The binder covers a largely hydrophobic patch of strands, loops and a short helix, bordered by charged residues, on a DUF3786 domain-containing protein from Bacteroidales.

Target sequence: MNLDEDIKRYLPQYLSAAELGLLKEELAKFTEYGTRDAIYTIALNGANYFLQGDGICKMPYLNFPNTDVHLVDAILMSNTCDMSTENKRLNKCRILYAPIIRYDKYAAMLEKSSIPATRIVNHLEDIKAQKVSQILYLPKGGKMDYEGIVFFDRAISLPLTSEIVESKCADKLFTLSNFGLYLFLLKMSIHFTRIQERINRTTGEDLGVKS

Starting design, a 94-residue minibinder: GKVFELELPSFTLELDENGDFSVKANDPDIDPDKLLIAHFALSIFADKYKKVSGDRREKMIRKFEEIMRALDESDEDDYSEFFRLFEEFVREFR

Modelled complex:
Amino acid sequence: MNLDEDIKRYLPQYLSAAELGLLKEELAKFTEYGTRDAIYTIALNGANYFLQGDGICKMPYLNFPNTDVHLVDAILMSNTCDMSTENKRLNKCRILYAPIIRYDKYAAMLEKSSIPATRIVNHLEDIKAQKVSQILYLPKGGKMDYEGIVFFDRAISLPLTSEIVESKCADKLFTLSNFGLYLFLLKMSIHFTRIQERINRTTGEDLGVKS
Amino acid sequence: GKVFELELPSFTLELDENGDFSVKANDPDIDPDKLLIAHFALSIFADKYKKVSGDRREKMIRKFEEIMRALDESDEDDYSEFFRLFEEFVREFR
Repeated sequence: MNLDEDIKRYLPQYLSAAELGLLKEELAKFTEYGTRDAIYTIALNGANYFLQGDGICKMPYLNFPNTDVHLVDAILMSNTCDMSTENKRLNKCRILYAPIIRYDKYAAMLEKSSIPATRIVNHLEDIKAQKVSQILYLPKGGKMDYEGIVFFDRAISLPLTSEIVESKCADKLFTLSNFGLYLFLLKMSIHFTRIQERINRTTGEDLGVKS
Repeated sequence: GKVFELELPSFTLELDENGDFSVKANDPDIDPDKLLIAHFALSIFADKYKKVSGDRREKMIRKFEEIMRALDESDEDDYSEFFRLFEEFVREFR
């Protein structure tokens, strides 16, 4: 994967040229070195607020059509600035988060399936290498004593206020480092914004097959 | 034994002596947000209830019942009164 091309193609173009350059340098260093222990930071351990990409336990979750609510470990996806009570938005903001699934439980589930063993091994290795765009791999770290994965399409959105969520500061599992946050944002951007279809949305023409 | 039990038109709340709790939907067409919020609020209440004793527990229960009635009475996508009350609760029983 060409990191420079992926950043340019998939990361939102709201950064200055200098900021984008710094981001590319940090991501290239991480990808080159494979430094898994650099994804978290202890610099904010004393903070009594939550940031985008923080891990938090005991968040409610519901898998429709099942109406049984349960508490999960989750990663916060919302931009914290958008949840400020001082924002003058016409629509009320919601807090967006996704469950953190245990890697070993997911692997065990795949091994019970009819999927060939070699495909399972390759898939699991690709997850740890951050090559699966819809899945974020989270190594053990902070207060999280297991390897986790996040499926971006399992996010939920609730009308919770930041004050209520922040009352759970003792439930914070981890805070992402600058690199961890950029990896998280890059993977989300790739997942949500990748152009897989080749349909002309003006004409309806399918550009994927041309004769 | 149960420490707290509240039956409302939308849902029923239970908390026992061991800190185990449940939220049961009473309305099959309940707004999923209301059910999720109730469960989350009860989990926070359970954690805070363990840290208080005596007359403060009785006050805490009375306030929480008021708050959960506000949630029950909320229209879909309009939980502002519940959040106002619950934020005060979180601050008072920090």

All structures and binding effects here are computed, not measured. Residues belong to the binder unless marked as the target's.

## Step 1: positions 33, 47 and 83

As a result of mutating aspartate 33 to tyrosine, aspartate 47 to serine and phenylalanine 83 to methionine, predicted affinity falls sharply. The helix 1 aspartates originally form salt bridges with target Arg94 and Lys58, which neutral replacements cannot make. That may explain the loss, but the variant has no reliable pose. The starting design remains the current lead.

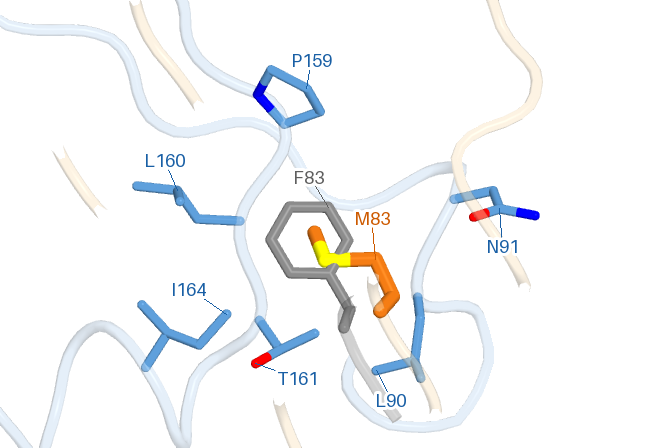
Phenylalanine 83 (gray) to methionine (orange), with target residues including Pro159, Leu160 and Ile164 in blue. Each close-up shows one of several predicted models, with close polar atoms joined by dashes; the text follows the consensus of the predictions, so the two can differ.

## Step 2: positions 35 and 83

With leucine 35 changed to lysine and phenylalanine 83 to leucine, affinity is expected to increase. In helix 1, Lys35 keeps the contact with target Val69 and adds a hydrogen bond to the backbone of target Thr67. This plausibly outweighs reduced packing in helix 3, where Leu83 reaches only target Leu160. Both mutations carry forward.

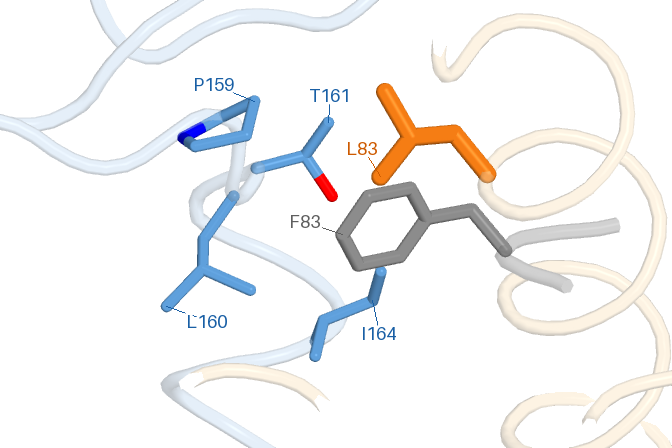
Phenylalanine 83 to leucine, beside target Pro159, Leu160, Thr161 and Ile164.

## Step 3: positions 47 and 77

If aspartate 47 is mutated to glutamate and aspartate 77 to histidine, the design is predicted to bind far less strongly. Glu47 pairs with target Lys58 in addition to Lys168, and the loop backbone at His77 hydrogen-bonds to target Lys92. These apparent gains do not explain the loss. Neither mutation is kept.

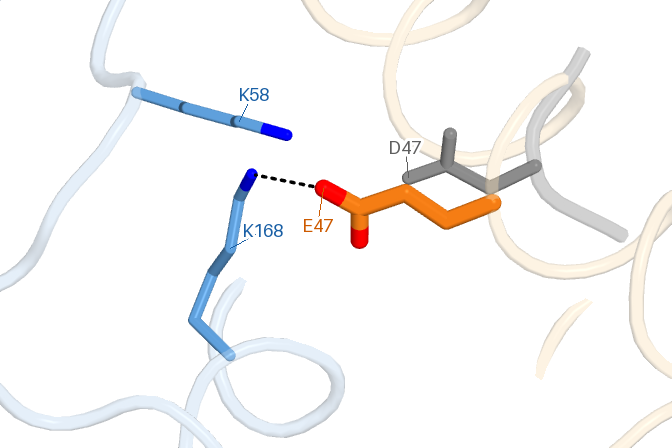
Aspartate 47 to glutamate, with target Lys58 and Lys168.

## Step 4: positions 35, 43 and 83

After mutating lysine 35 to phenylalanine, serine 43 to asparagine and leucine 83 to phenylalanine, computed affinity roughly holds. Phe83 regains its broader packing and Asn43 rests against target Lys58 and Leu71, but the hydrogen bond to target Thr67 and Asp47's salt bridge to target Lys168 disappear. Gains and losses may cancel, and the current lead stays.

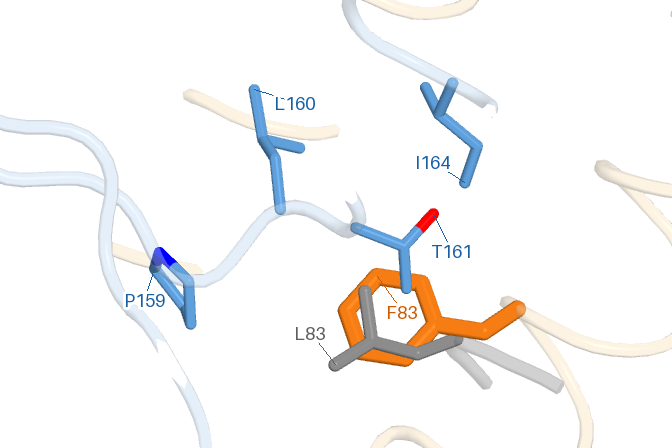
Leucine 83 to phenylalanine, near target Pro159, Leu160, Thr161 and Ile164.

## Step 5: positions 36 and 40

With leucine 36 changed to phenylalanine and phenylalanine 40 to tyrosine, affinity is expected to drop steeply. The original helix 1 residues fill the hydrophobic center, around target Pro60, Leu158 and Leu160. Larger side chains may not fit, though no dependable pose confirms this. Both are discarded.

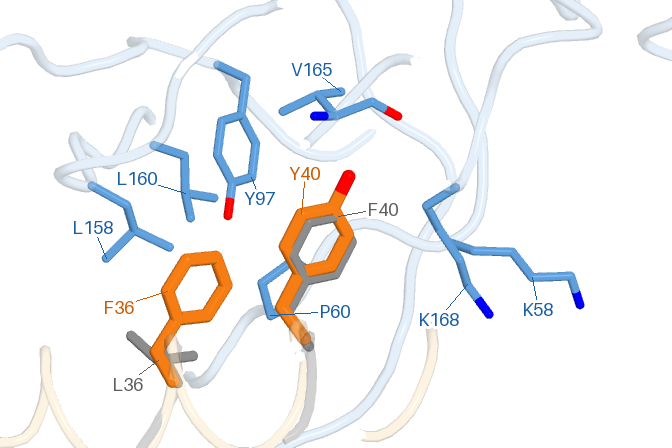
Leucine 36 to phenylalanine and phenylalanine 40 to tyrosine, overlaid on the earlier pose near target Pro60, Leu158 and Leu160.

## Step 6: positions 47, 91 and 94

If aspartate 47 is mutated to arginine, arginine 91 to glycine and arginine 94 to aspartate, modelled binding is much weaker. In the current lead, Asp47 pairs with target Lys168 and both arginines with target Glu163. The variant cannot be placed confidently, but reversing or removing these charges probably spoils the pairing. It is dropped.

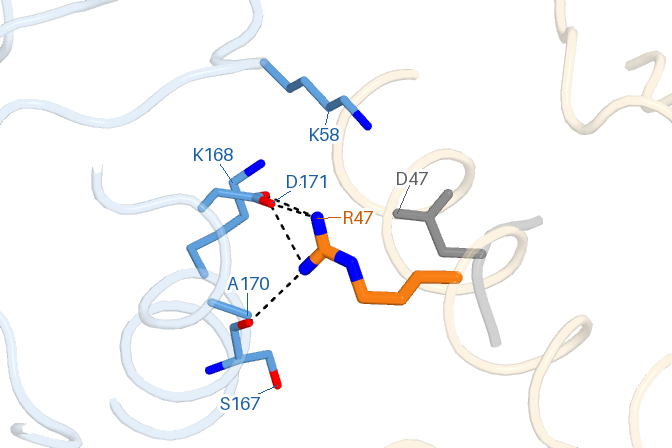
Aspartate 47 to arginine, near target Lys58, Lys168 and Asp171.

## Step 7: positions 79 and 86

As a result of mutating tyrosine 79 and phenylalanine 86 to isoleucine, predicted affinity decreases greatly. These helix 3 rings lie against target Pro159 and Ile164, respectively. Shorter, branched isoleucines may fail to reach, although their placement is uncertain. The rings stay.

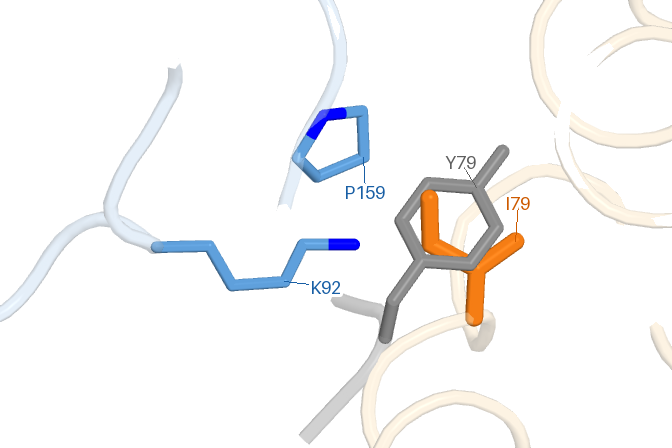
Tyrosine 79 to isoleucine, beside target Lys92 and Pro159.

## Step 8: positions 32 and 39

With proline 32 changed to leucine and histidine 39 to tyrosine, affinity is expected to rise. Pro32 has no stable partner, whereas Leu32 meets target Phe64 and Thr67. Tyr39 adds target His70 to the existing contacts with Val69 and Leu71. Either extension of helix 1's packing could help, and this becomes the current lead.

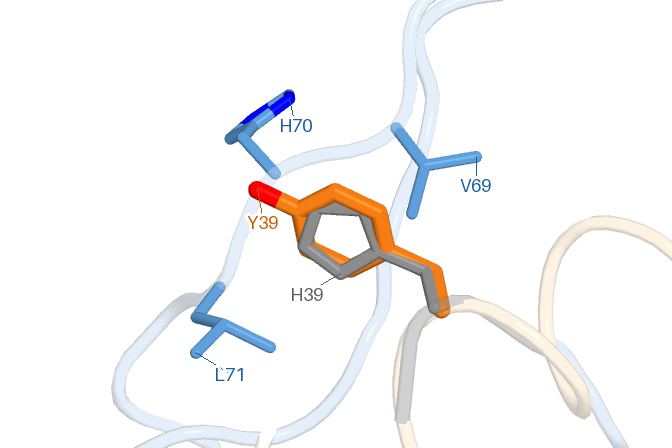
Histidine 39 to tyrosine, with target Val69, His70 and Leu71.

## Step 9: positions 36, 48 and 86

If leucine 36 is mutated to isoleucine, lysine 48 to glutamate and phenylalanine 86 to histidine, predicted binding is far weaker. Ile36 loses target Tyr61 and Val69, while His86 sets a more polar ring against target Ile164. Both may hurt, whereas position 48 makes little contact either way. None is retained.

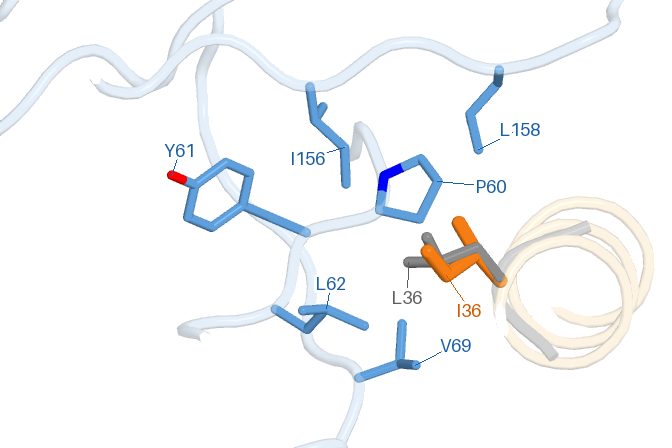
Leucine 36 to isoleucine, among target Pro60, Tyr61, Leu62 and Val69.

## Step 10: positions 43 and 86

On mutating serine 43 to glutamine and phenylalanine 86 to tryptophan, computed affinity plunges. Ser43's backbone hydrogen-bonds to target Lys168, and Phe86 sits against target Ile164. The bulkier replacements may crowd the interface, but the pose is too uncertain to tell. The current lead stands.

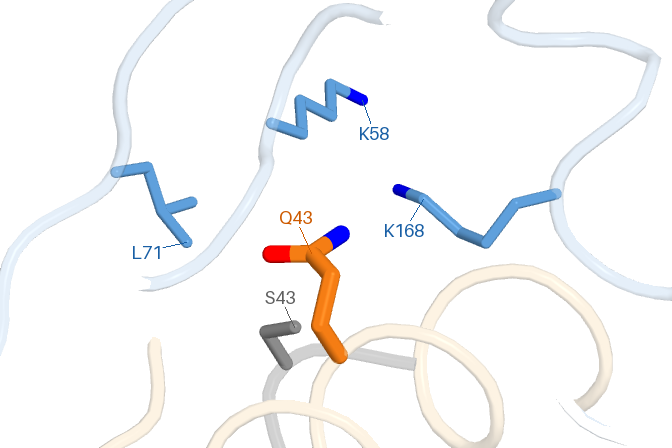
Serine 43 to glutamine, near target Lys58, Leu71 and Lys168.

## Step 11: positions 37, 40 and 91

With isoleucine 37 and phenylalanine 40 changed to methionine, and arginine 91 to asparagine, affinity is expected to fall substantially. Met37 still touches target Pro159, but Met40 loses target Leu160, Ile164 and Val165, and Asn91 gives up the salt bridge to target Glu163. Those losses are the likely causes, and the variant is set aside.

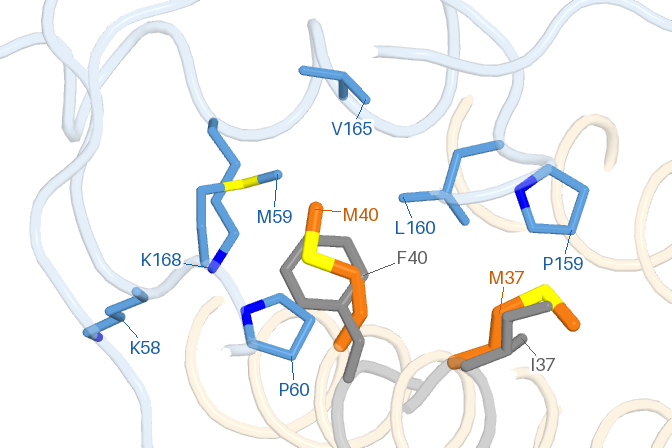
Isoleucine 37 and phenylalanine 40 to methionine, with target Pro60, Pro159 and Leu160.

## Step 12: positions 33, 43 and 44

If aspartate 33 is mutated to glutamate, and serine 43 and isoleucine 44 to valine, the design is predicted to bind more strongly. Glu33 preserves the salt bridge to target Arg94 while shifting from target Leu158 to Pro159. Val43 brings compact nonpolar packing to target Lys58 and Leu71, and Val44 maintains contact with target Lys168. The new fit may offset Tyr39's loss of target His70 and Leu71. All three carry forward.

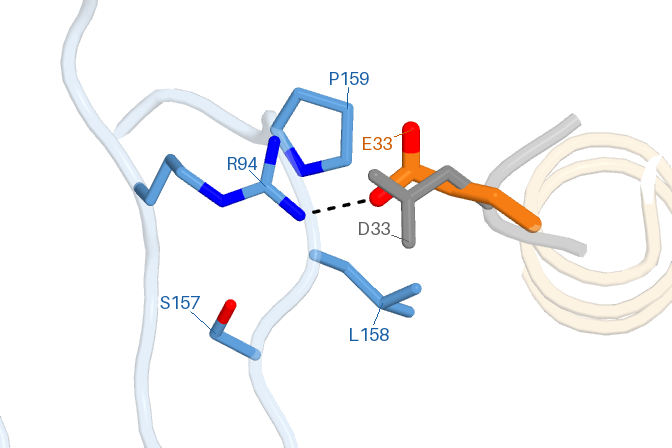
Aspartate 33 to glutamate, beside target Arg94, Leu158 and Pro159.

## Step 13: positions 32, 54 and 80

As a result of mutating leucine 32 to proline, glycine 54 to glutamate and serine 80 to aspartate, predicted affinity increases. In helix 3, Asp80 turns a hydrogen bond with target Lys92 into a salt bridge, taking over from Asp78. The restored Pro32 loses target Leu62 but keeps Phe64 and Thr67, suggesting that leucine is dispensable. Glu54, in helix 2, makes no lasting contact. No single cause is isolated, and all three are kept.

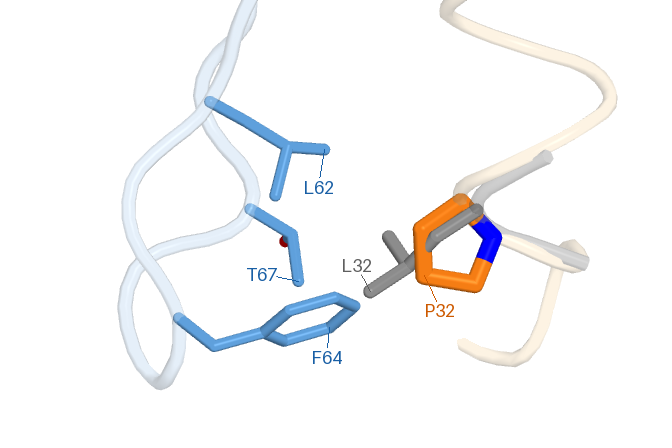
Leucine 32 to proline, near target Leu62, Phe64 and Thr67.

## Step 14: positions 33, 40 and 87

With glutamate 33 changed to glutamine, phenylalanine 40 to tyrosine and glutamate 87 to aspartate, affinity is expected to decrease sharply. Neutral Gln33 forfeits the salt bridge to target Arg94, Tyr40 loses target Leu160, Val165 and Lys168, and the shorter Asp87 no longer hydrogen-bonds to target Thr161. Each could contribute, and none is adopted.

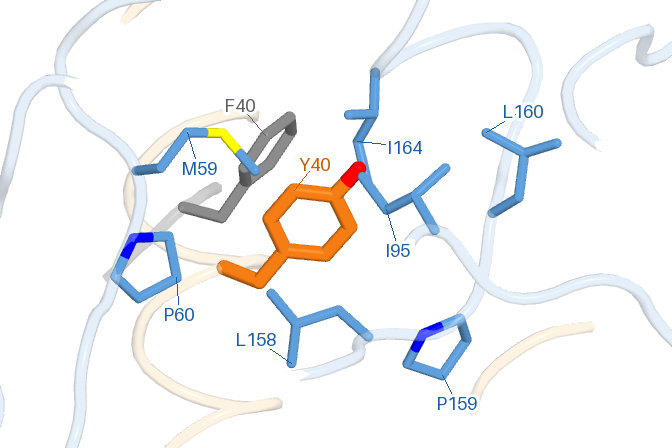
Phenylalanine 40 to tyrosine, among target Met59, Pro60, Leu160 and Ile164.

## Step 15: positions 33 and 91

If glutamate 33 is mutated to aspartate and arginine 91 to leucine, modelled binding is much weaker. Asp33 keeps the same partners, whereas Leu91 loses helix 3's salt bridge to target Glu163, making it the likelier cause. The current lead is unchanged.

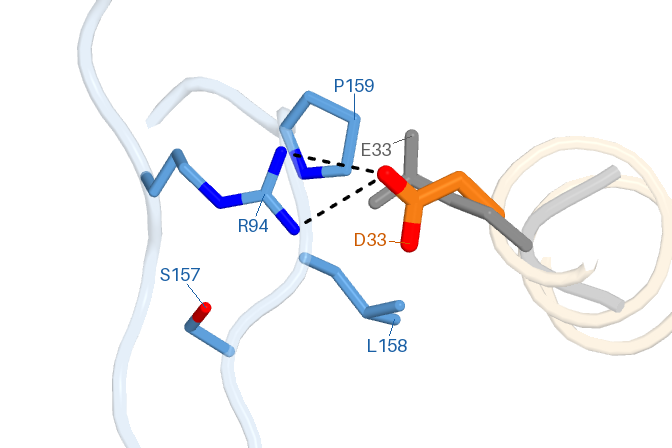
Glutamate 33 to aspartate, with target Arg94 and Pro159.

## What the predictions favor

The best design comes from step 13 and is predicted to bind far more strongly than the start: GKVFELELPSFTLELDENGDFSVKANDPDIDPEKKLIAYFALVVFADKYKKVSEDRREKMIRKFEEIMRALDESDEDDYDEFLRLFEEFVREFR

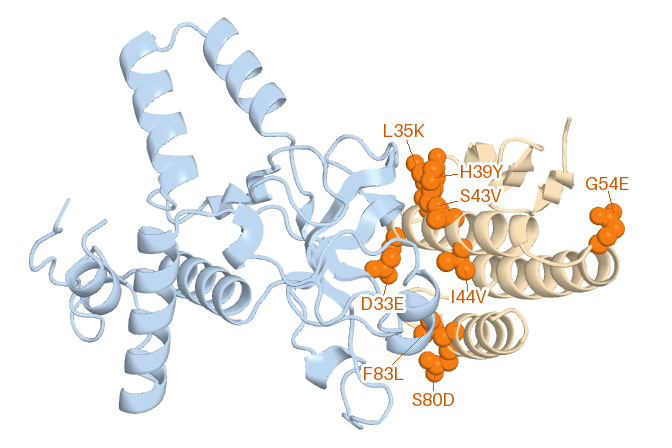
The final complex, with the target pale blue, the binder pale orange and side chains differing from the start as orange spheres.

The predictions favor a hydrophobic center of Leu36 and Phe40, supported by rings at 39, 79 and 86 and compact valines at 43 and 44. Around it, they favor complementary polar groups: Glu33 for target Arg94, Asp80 for target Lys92, Arg91 for target Glu163, and Lys35 and Glu87 for hydrogen bonds to target Thr67 and Thr161.

Because the mutations come in groups, these individual preferences are inferences. With that caution, the predictions argue against reshaping 36 or 40, replacing Phe86 or Asp47, or removing the positive charge at 91.